The target is adenosylmethionine decarboxylase, an enzyme of polyamine synthesis, from the TACK group of archaea. The site is a β-strand near the end of the chain shown, together with the adjoining face of its sheet.

Target sequence: MNSEIRPKEVQIIAELYDVTEKEILDSPELMRKFLLEVAGAASEGAFHVHVHEFEPYGLSGFLMTGDGYVAIHTWPEHCYATVNIVSFSNPEWPWTVYKVVAGLLKPRQQNAVEIKSGLDFS

Starting design, a 79-residue minibinder: QNVFLRVTITRADGSERVLEGPVPNEEGLLAFAERLVEEFEDDEDIKNVISFLYKLAGFVKDPEIFQEIRELIERLESQ

Backbone model:
């Protein structure tokens, strides 16, 4: 993004429907591997990954980096996931990360809203 | 409050529908929600529009504006 106004924060909130890589949605090991792959593709430097497992199904996965963070929440029984991606330092990072996430999970349909905030400061 | 929104639907064939614009306050958010309903008229997009309306409602603190967004959702769900 090369606009005259640079946002302080960019967030993507997305839904992924009919995820074809569905084993990732309910395996803590595959979710961790997925998040590590996202970090490797989209980030330099230190990062942290955490996966929380729910009963009877579903995971929450978290990736924290110097450029921003990713949260993913899954409903494997519906082949469905939500993704939140936030950066406060690199406005292009959330879209870059989102492309990687969607490329790895391969949903058949998806939607996203991108929110650029902190626009009033120069 | 003052944000810029870009809403994207990516269909299975790779085609995209996009709506974007500035949202200076919660009344602007409601106006944006009304634009979503108006411009995304196809039955194919209705589920995604409903999903976006739920997301937008989550950012609203004014109960009257929240209720207006809820009414848009109910209208679409009754189609």
């Amino acid at each position: 993004m090369n606009s005259e106004i640079r946002p302080k924060e960019v967030q993507i909130i997305a839904e992924l429907y009919d995820v074809t890589e569905k084993e990732i949605l309910d395996s803590p090991e595959l979710m961790r591997k997925f998040l590590l792959e996202v970090a490797g593709a989209a980030s330099e430097g230190a990062f942290h990954v955490h996966v929380h497992e729910f009963e009877p199904y579903g995971l929450s996965g978290f990736l924290m980096t110097g450029d921003g963070y990713v949260a993913i929440h899954t409903w494997p029984e519906h082949c469905y996931a939500t993704v939140n991606i936030v950066s406060f330092s690199n406005p292009e990072w959330p879209w870059t990360v989102y492309k990687v996430v969607a490329g790895l999970l391969k949903p058949r349909q998806q939607n996203a809203v991108e929110i650029k905030s902190g626009l009033d400061f120069s | 409050q003052n944000v810029f929104l870009r809403v994207t639907i990516t269909r299975a064939d790779g085609s995209e529908r996009v709506l974007e614009g500035p949202v200076p306050n919660e009344e602007g958010l409601l106006a944006f929600a009304e634009r979503l309903v108006e411009e995304f008229e196809d039955d194919e997009d209705i589920k995604n529009v409903i999903s976006f309306l739920y997301k937008l409602a989550g950012f609203v603190k004014d109960p009257e504006i929240f209720q207006e967004i809820r009414e848009l959702i109910e209208r679409l769900e009754s189609q």

All structures here are computed, and each effect reflects a model's assessment of the predicted interface, not a measurement.

The binder's first strand pairs with the target strand, with binder F4, R6, T8 and T10 making backbone hydrogen bonds to target K116, E114, A112 and Q110, respectively. The binder's second helix lies against the sheet. Each round makes one swap in the baseline, the best design so far.

Round 1 makes K55V, which is predicted to destabilize the complex greatly. In the binder's second helix, K55 rests against target I13 and forms a salt bridge with target E15. Valine is short, uncharged and less suited to a helix. The variant cannot be placed reliably on the target, so blaming the missing charge and reach is an inference.

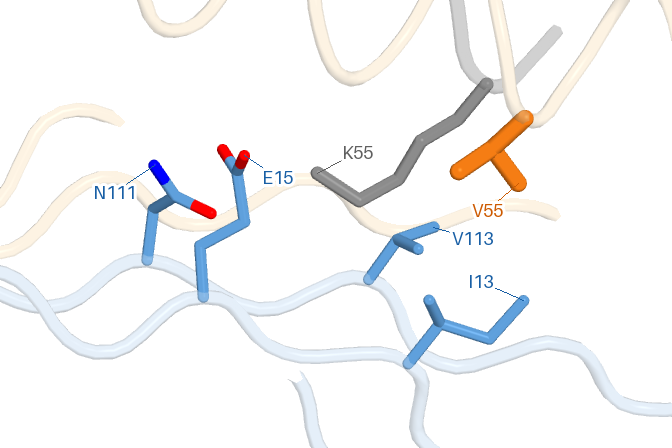
K55V with target I13, E15, N111 and V113, showing the old side chain in gray, the new one in orange and target residues in blue. These views use one predicted model apiece and draw its polar contacts as dashes; the text follows the consensus of the predictions, so the two can differ.

In round 2, K55S is also predicted to destabilize the complex, though less severely. Serine is polar but offers neither lysine's charge for target E15 nor its long hydrocarbon stem for target I13. The binder's position is again uncertain, and K55 stays.

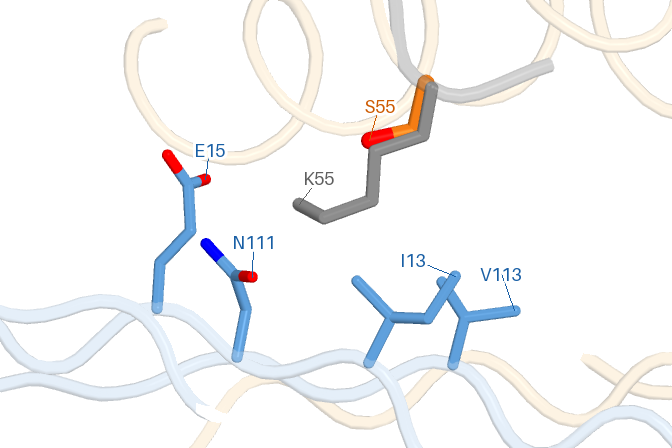
K55S with target I13, E15, N111 and V113.

Round 3 tests L5R, and a large destabilization is predicted. L5, on the binder's pairing strand, lies against target I115. No dependable arrangement emerges with arginine, plausibly because it brings a long, charged side chain into a hydrophobic contact.

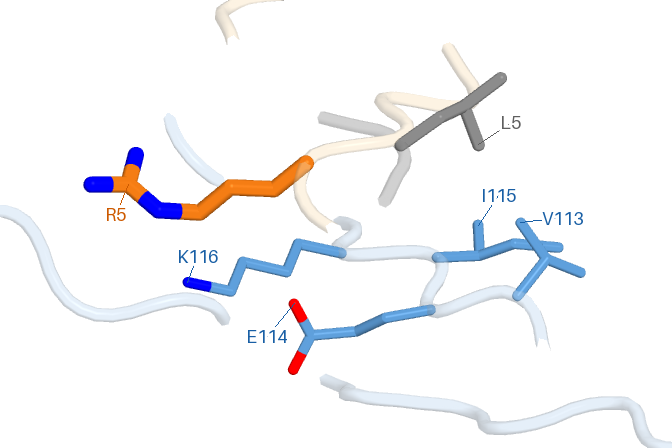
L5R beside target V113, E114, I115 and K116.

F52Y, in round 4, is predicted to destabilize the complex strongly. F52 reaches from the binder's helix to target N111 and A112. Tyrosine adds only a hydroxyl, which may lack room or a hydrogen-bond partner there, although the modelled complex is too uncertain to show this.

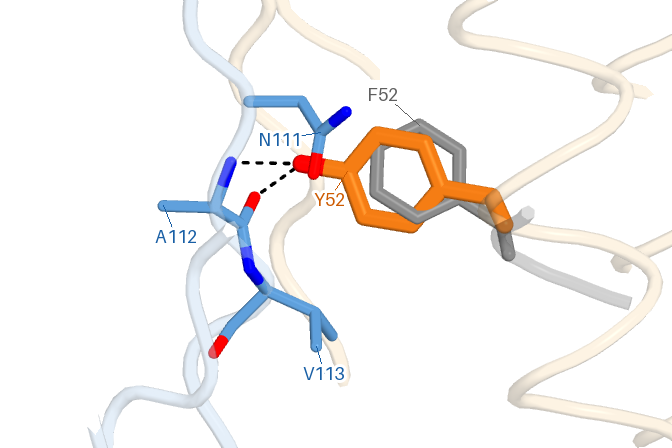
F52Y near target N111, A112 and V113.

Round 5 introduces F59Y, with no appreciable change in predicted stability. Farther along the binder's helix, F59 sits against target I115, whereas tyrosine only grazes target I13 and I115. A hydroxyl seems easier to accommodate here than at position 52, but the swap is not kept.

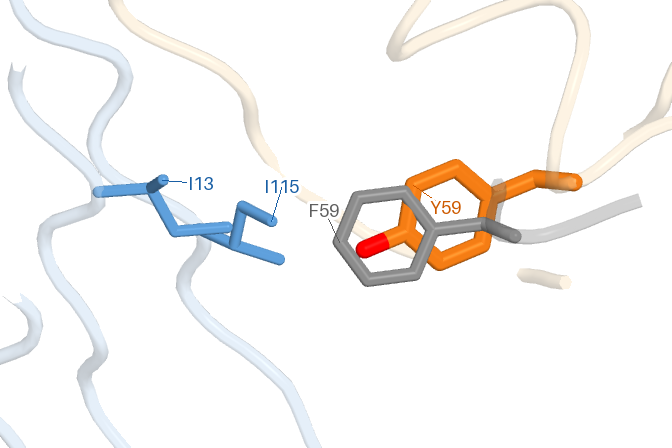
F59Y with target I13 and I115.

For R6H in round 6, the prediction is a destabilized complex. Histidine preserves the strand's backbone hydrogen bond to target E114, and binder F52 even gains contact with target V113. These contacts do not explain the setback.

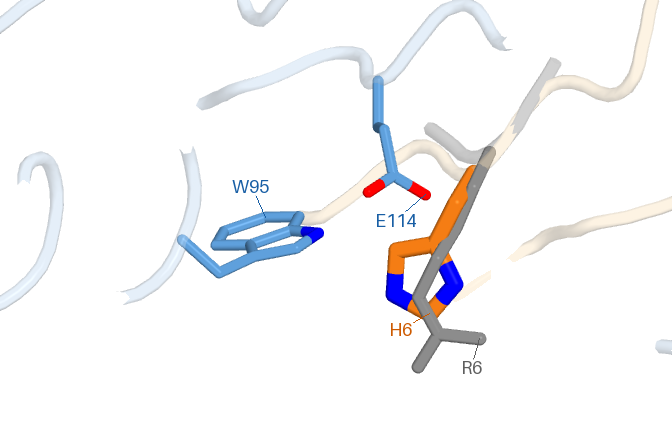
R6H alongside target W95 and E114.

Round 7 makes K55H, which is predicted to destabilize the complex sharply. Histidine is shorter than lysine and mostly uncharged at neutral pH, so it probably cannot replace the salt bridge to target E15 or the contact with target I13. As with valine and serine, the binder has no reliable placement.

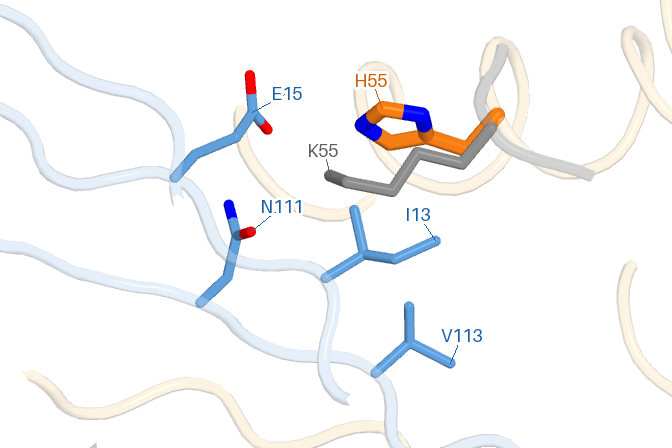
K55H with target I13, E15, N111 and V113.

In round 8, F4Y leaves predicted stability about the same. The binder strand keeps its backbone hydrogen bond to target K116, while the ring trades contact with that residue for target M1. The starting design remains the baseline.

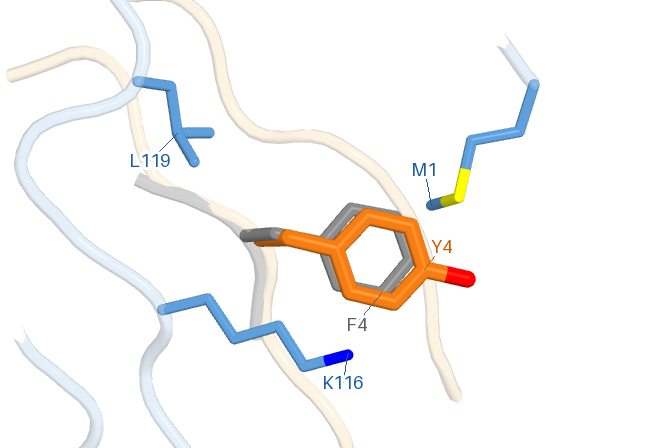
F4Y among target M1, K116 and L119.

Round 9 tests F59L, which is predicted to stabilize the complex. Leucine maintains the hydrophobic contact with target I115, and binder F52 now also meets target V113. The smaller side chain may let the helix settle against the sheet, though the same F52 contact appeared with R6H and is no guarantee of improvement. F59L enters the baseline.

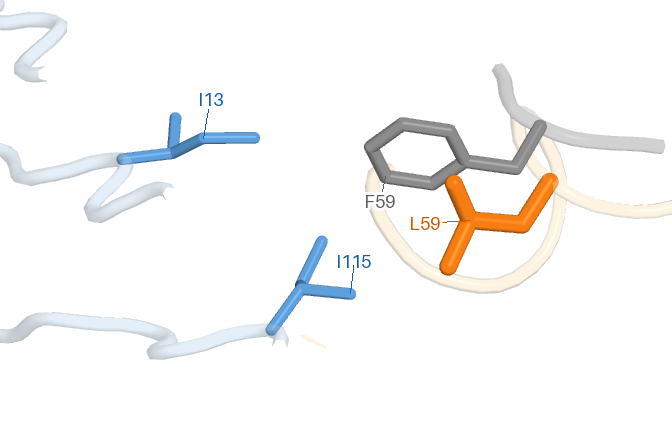
F59L with target I13 and I115.

N48H, in round 10, is predicted to stabilize the complex further. On the binder's helix, N48 touches and hydrogen-bonds to target N111. Histidine retains these interactions, adds a hydrogen bond to target Q109 and leans on target Y17. Its flat, polar ring appears well matched to this patch of amide and aromatic side chains, and the swap is carried forward.

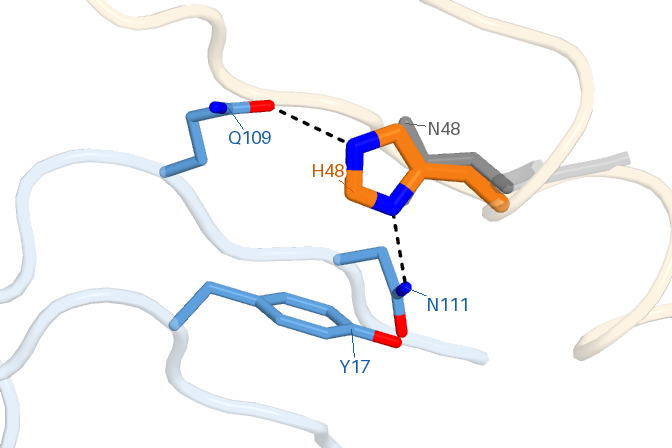
N48H with target Y17, Q109 and N111.

Round 11 makes T10I, and the prediction is again a stabilized complex. Both residues lie against target Q110 and hydrogen-bond to it through the backbone. Elsewhere, binder F52 gains contact with target A112, while binder A12 loses a backbone hydrogen bond to target R108. Isoleucine keeps threonine's strand-favoring β-branch and offers more nonpolar surface, which may help, but the contacts give no clear cause. T10I joins the baseline.

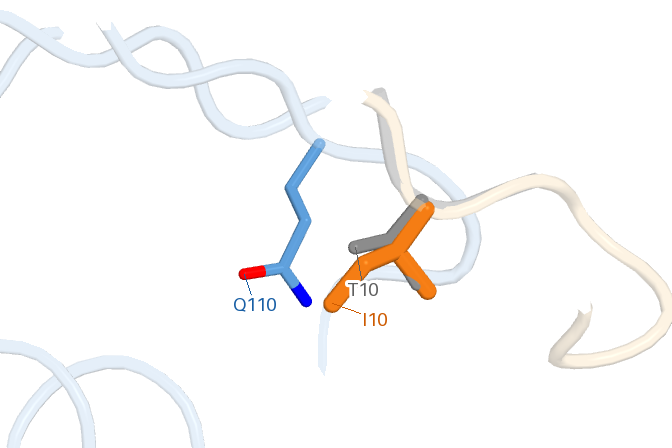
T10I next to target Q110.

Round 12 repeats F4Y on the updated baseline and is predicted to be neutral. Tyrosine reproduces both the backbone hydrogen bond and the packing with target K116, so its hydroxyl appears to add nothing. F4 stays.

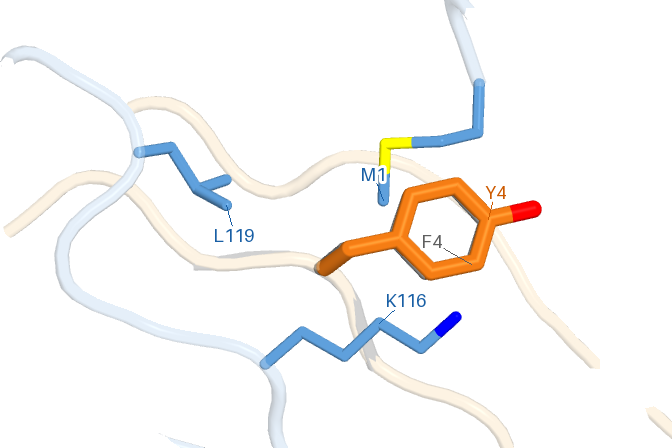
F4Y with target M1, K116 and L119.

With N2P in round 13, predicted stability hardly moves. The binder's loop residue N2 hydrogen-bonds to target D120 in the starting design, but in this baseline it only skims target S117 through D120. Proline does likewise, apparently with little to disrupt, and is not adopted.

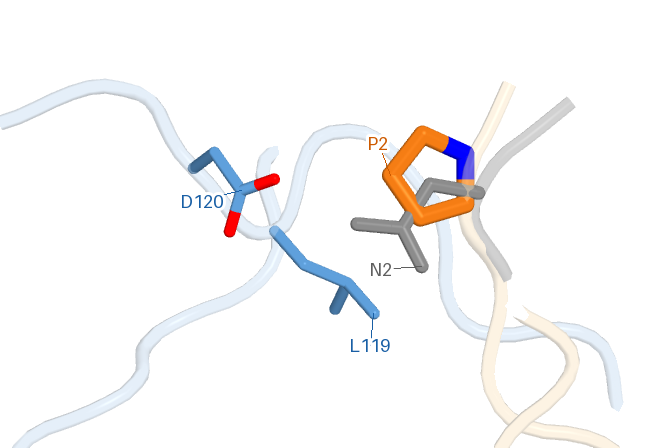
N2P near target L119 and D120.

Round 14 introduces R6K, which is predicted neither to stabilize nor to destabilize the complex. The backbone hydrogen bond to target E114 persists. Lysine is tolerated where histidine is not, suggesting that a long, positive side chain suits the position opposite this glutamate, although no salt bridge is seen. R6 is retained.

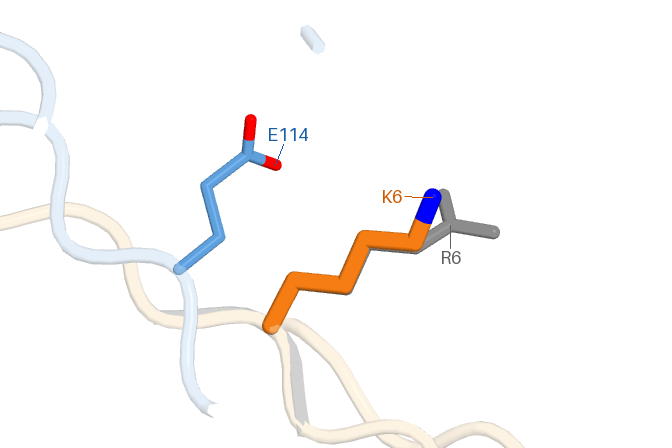
R6K beside target E114.

I9V, in round 15, has essentially no predicted effect. Both side chains favor a strand and only brush target Q110 and N111, so trimming a methyl group probably removes little from the interface. The baseline is unchanged.

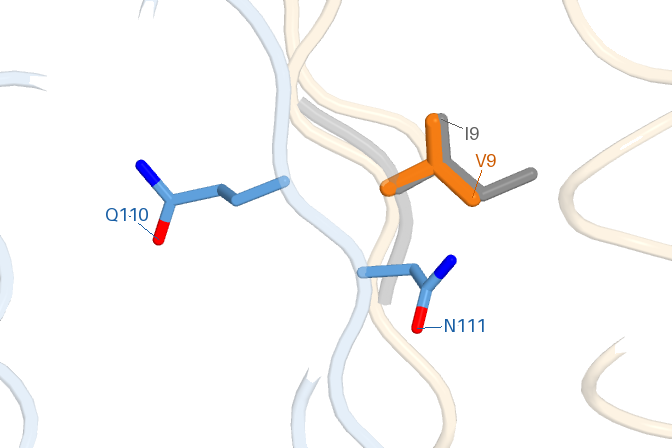
I9V with target Q110 and N111.

Round 16 tests L5I, and computed stability holds level. Leucine's close contact with target I115 gives way to glancing contact with target V113, E114 and I115. Set against L5R, this suggests that hydrophobic character matters more than exact shape. L5 stays.

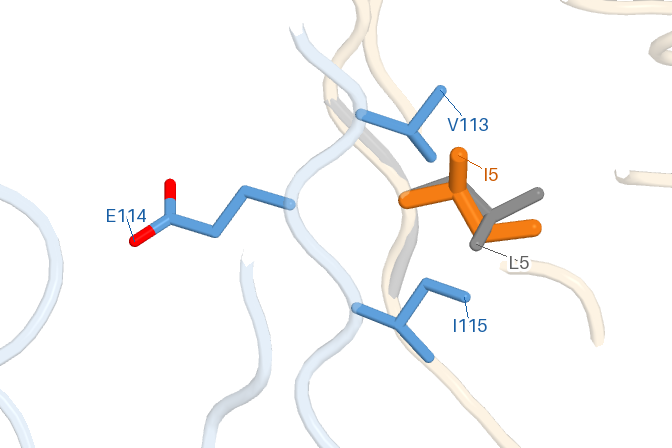
L5I alongside target V113, E114 and I115.

In round 17, A12V is predicted to leave the complex about as stable as before. In the loop after the binder's strand, alanine scarcely reaches target R108 and Q109, while valine rests against the latter. This added contact at the periphery seems to count for little, and the swap is dropped.

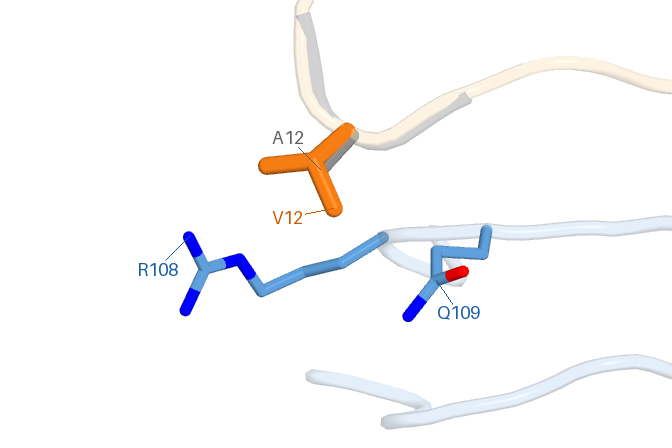
A12V near target R108 and Q109.

Round 18 makes S51N, which is predicted to destabilize the complex. S51, on the binder's helix, hydrogen-bonds to target E15. Asparagine keeps that bond and also presses against the glutamate, but binder K55 loses its salt bridge there. The larger side chain may crowd out the lysine, a cost that a new contact between binder A12 and target Q109 apparently does not offset.

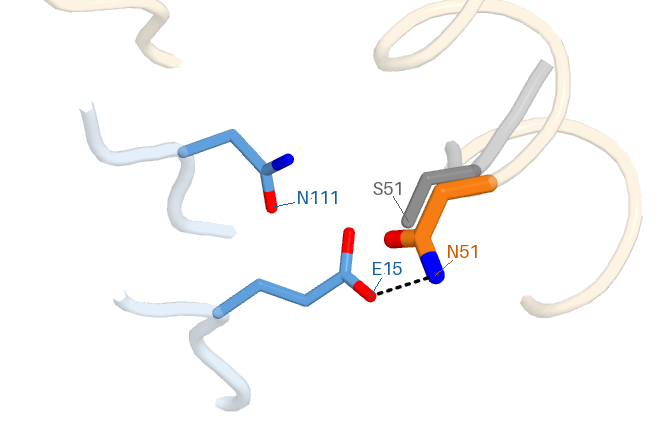
S51N with target E15 and N111.

N2H, in round 19, brings no appreciable change in predicted stability. Where asparagine only skims the target loop, histidine lies against target L119 and D120 and hydrogen-bonds to the latter. Contacts between chain ends may be too exposed or mobile to matter, and the swap is not kept.

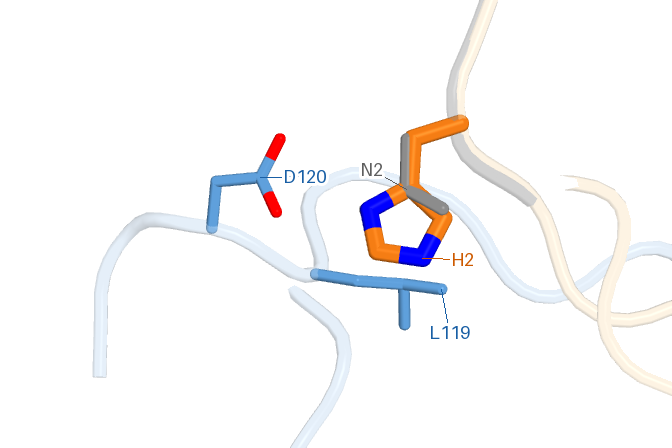
N2H beside target L119 and D120.

The best design is F59L+N48H+T10I. It has a confidently modelled interface and is predicted to form a far more stable complex than the starting design.

Final sequence: QNVFLRVTIIRADGSERVLEGPVPNEEGLLAFAERLVEEFEDDEDIKHVISFLYKLAGLVKDPEIFQEIRELIERLESQ

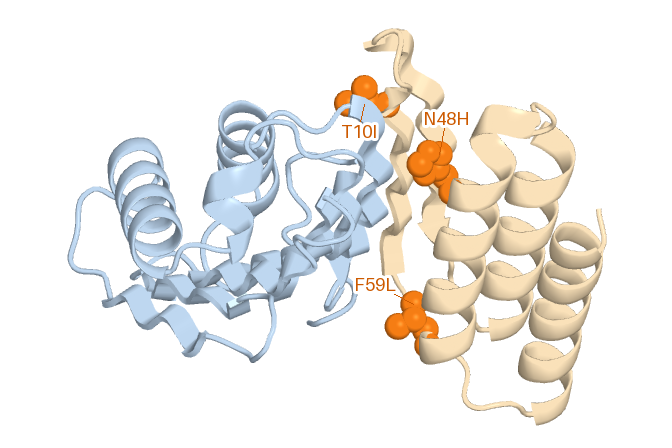
The whole final complex, with the target in pale blue, the binder in pale orange and the side chains changed by F59L+N48H+T10I as orange spheres.

The predictions favor a binder that pairs a strand with target Q110 to K116, through the backbone of binder positions 4, 6, 8 and 10, and covers the neighboring sheet with a helix. On the strand, hydrophobic side chains at positions 3, 5 and 7 meet target I115 and V113, with leucine or isoleucine acceptable at 5. Position 4 takes phenylalanine or tyrosine, position 6 arginine or lysine, and position 10 does better with isoleucine than threonine.

On the helix, they favor histidine at 48 for target Y17, Q109 and N111, phenylalanine at 52 over target N111 to V113, and leucine at 59 near target I115. Target E15 is best served by a small serine at 51 together with lysine at 55, which also covers target I13. The predictions argue against replacing that lysine with a shorter, uncharged residue, and against asparagine at 51, tyrosine at 52, arginine at 5 and histidine at 6. Extra contacts from binder loop positions 2 and 12 bring no predicted gain.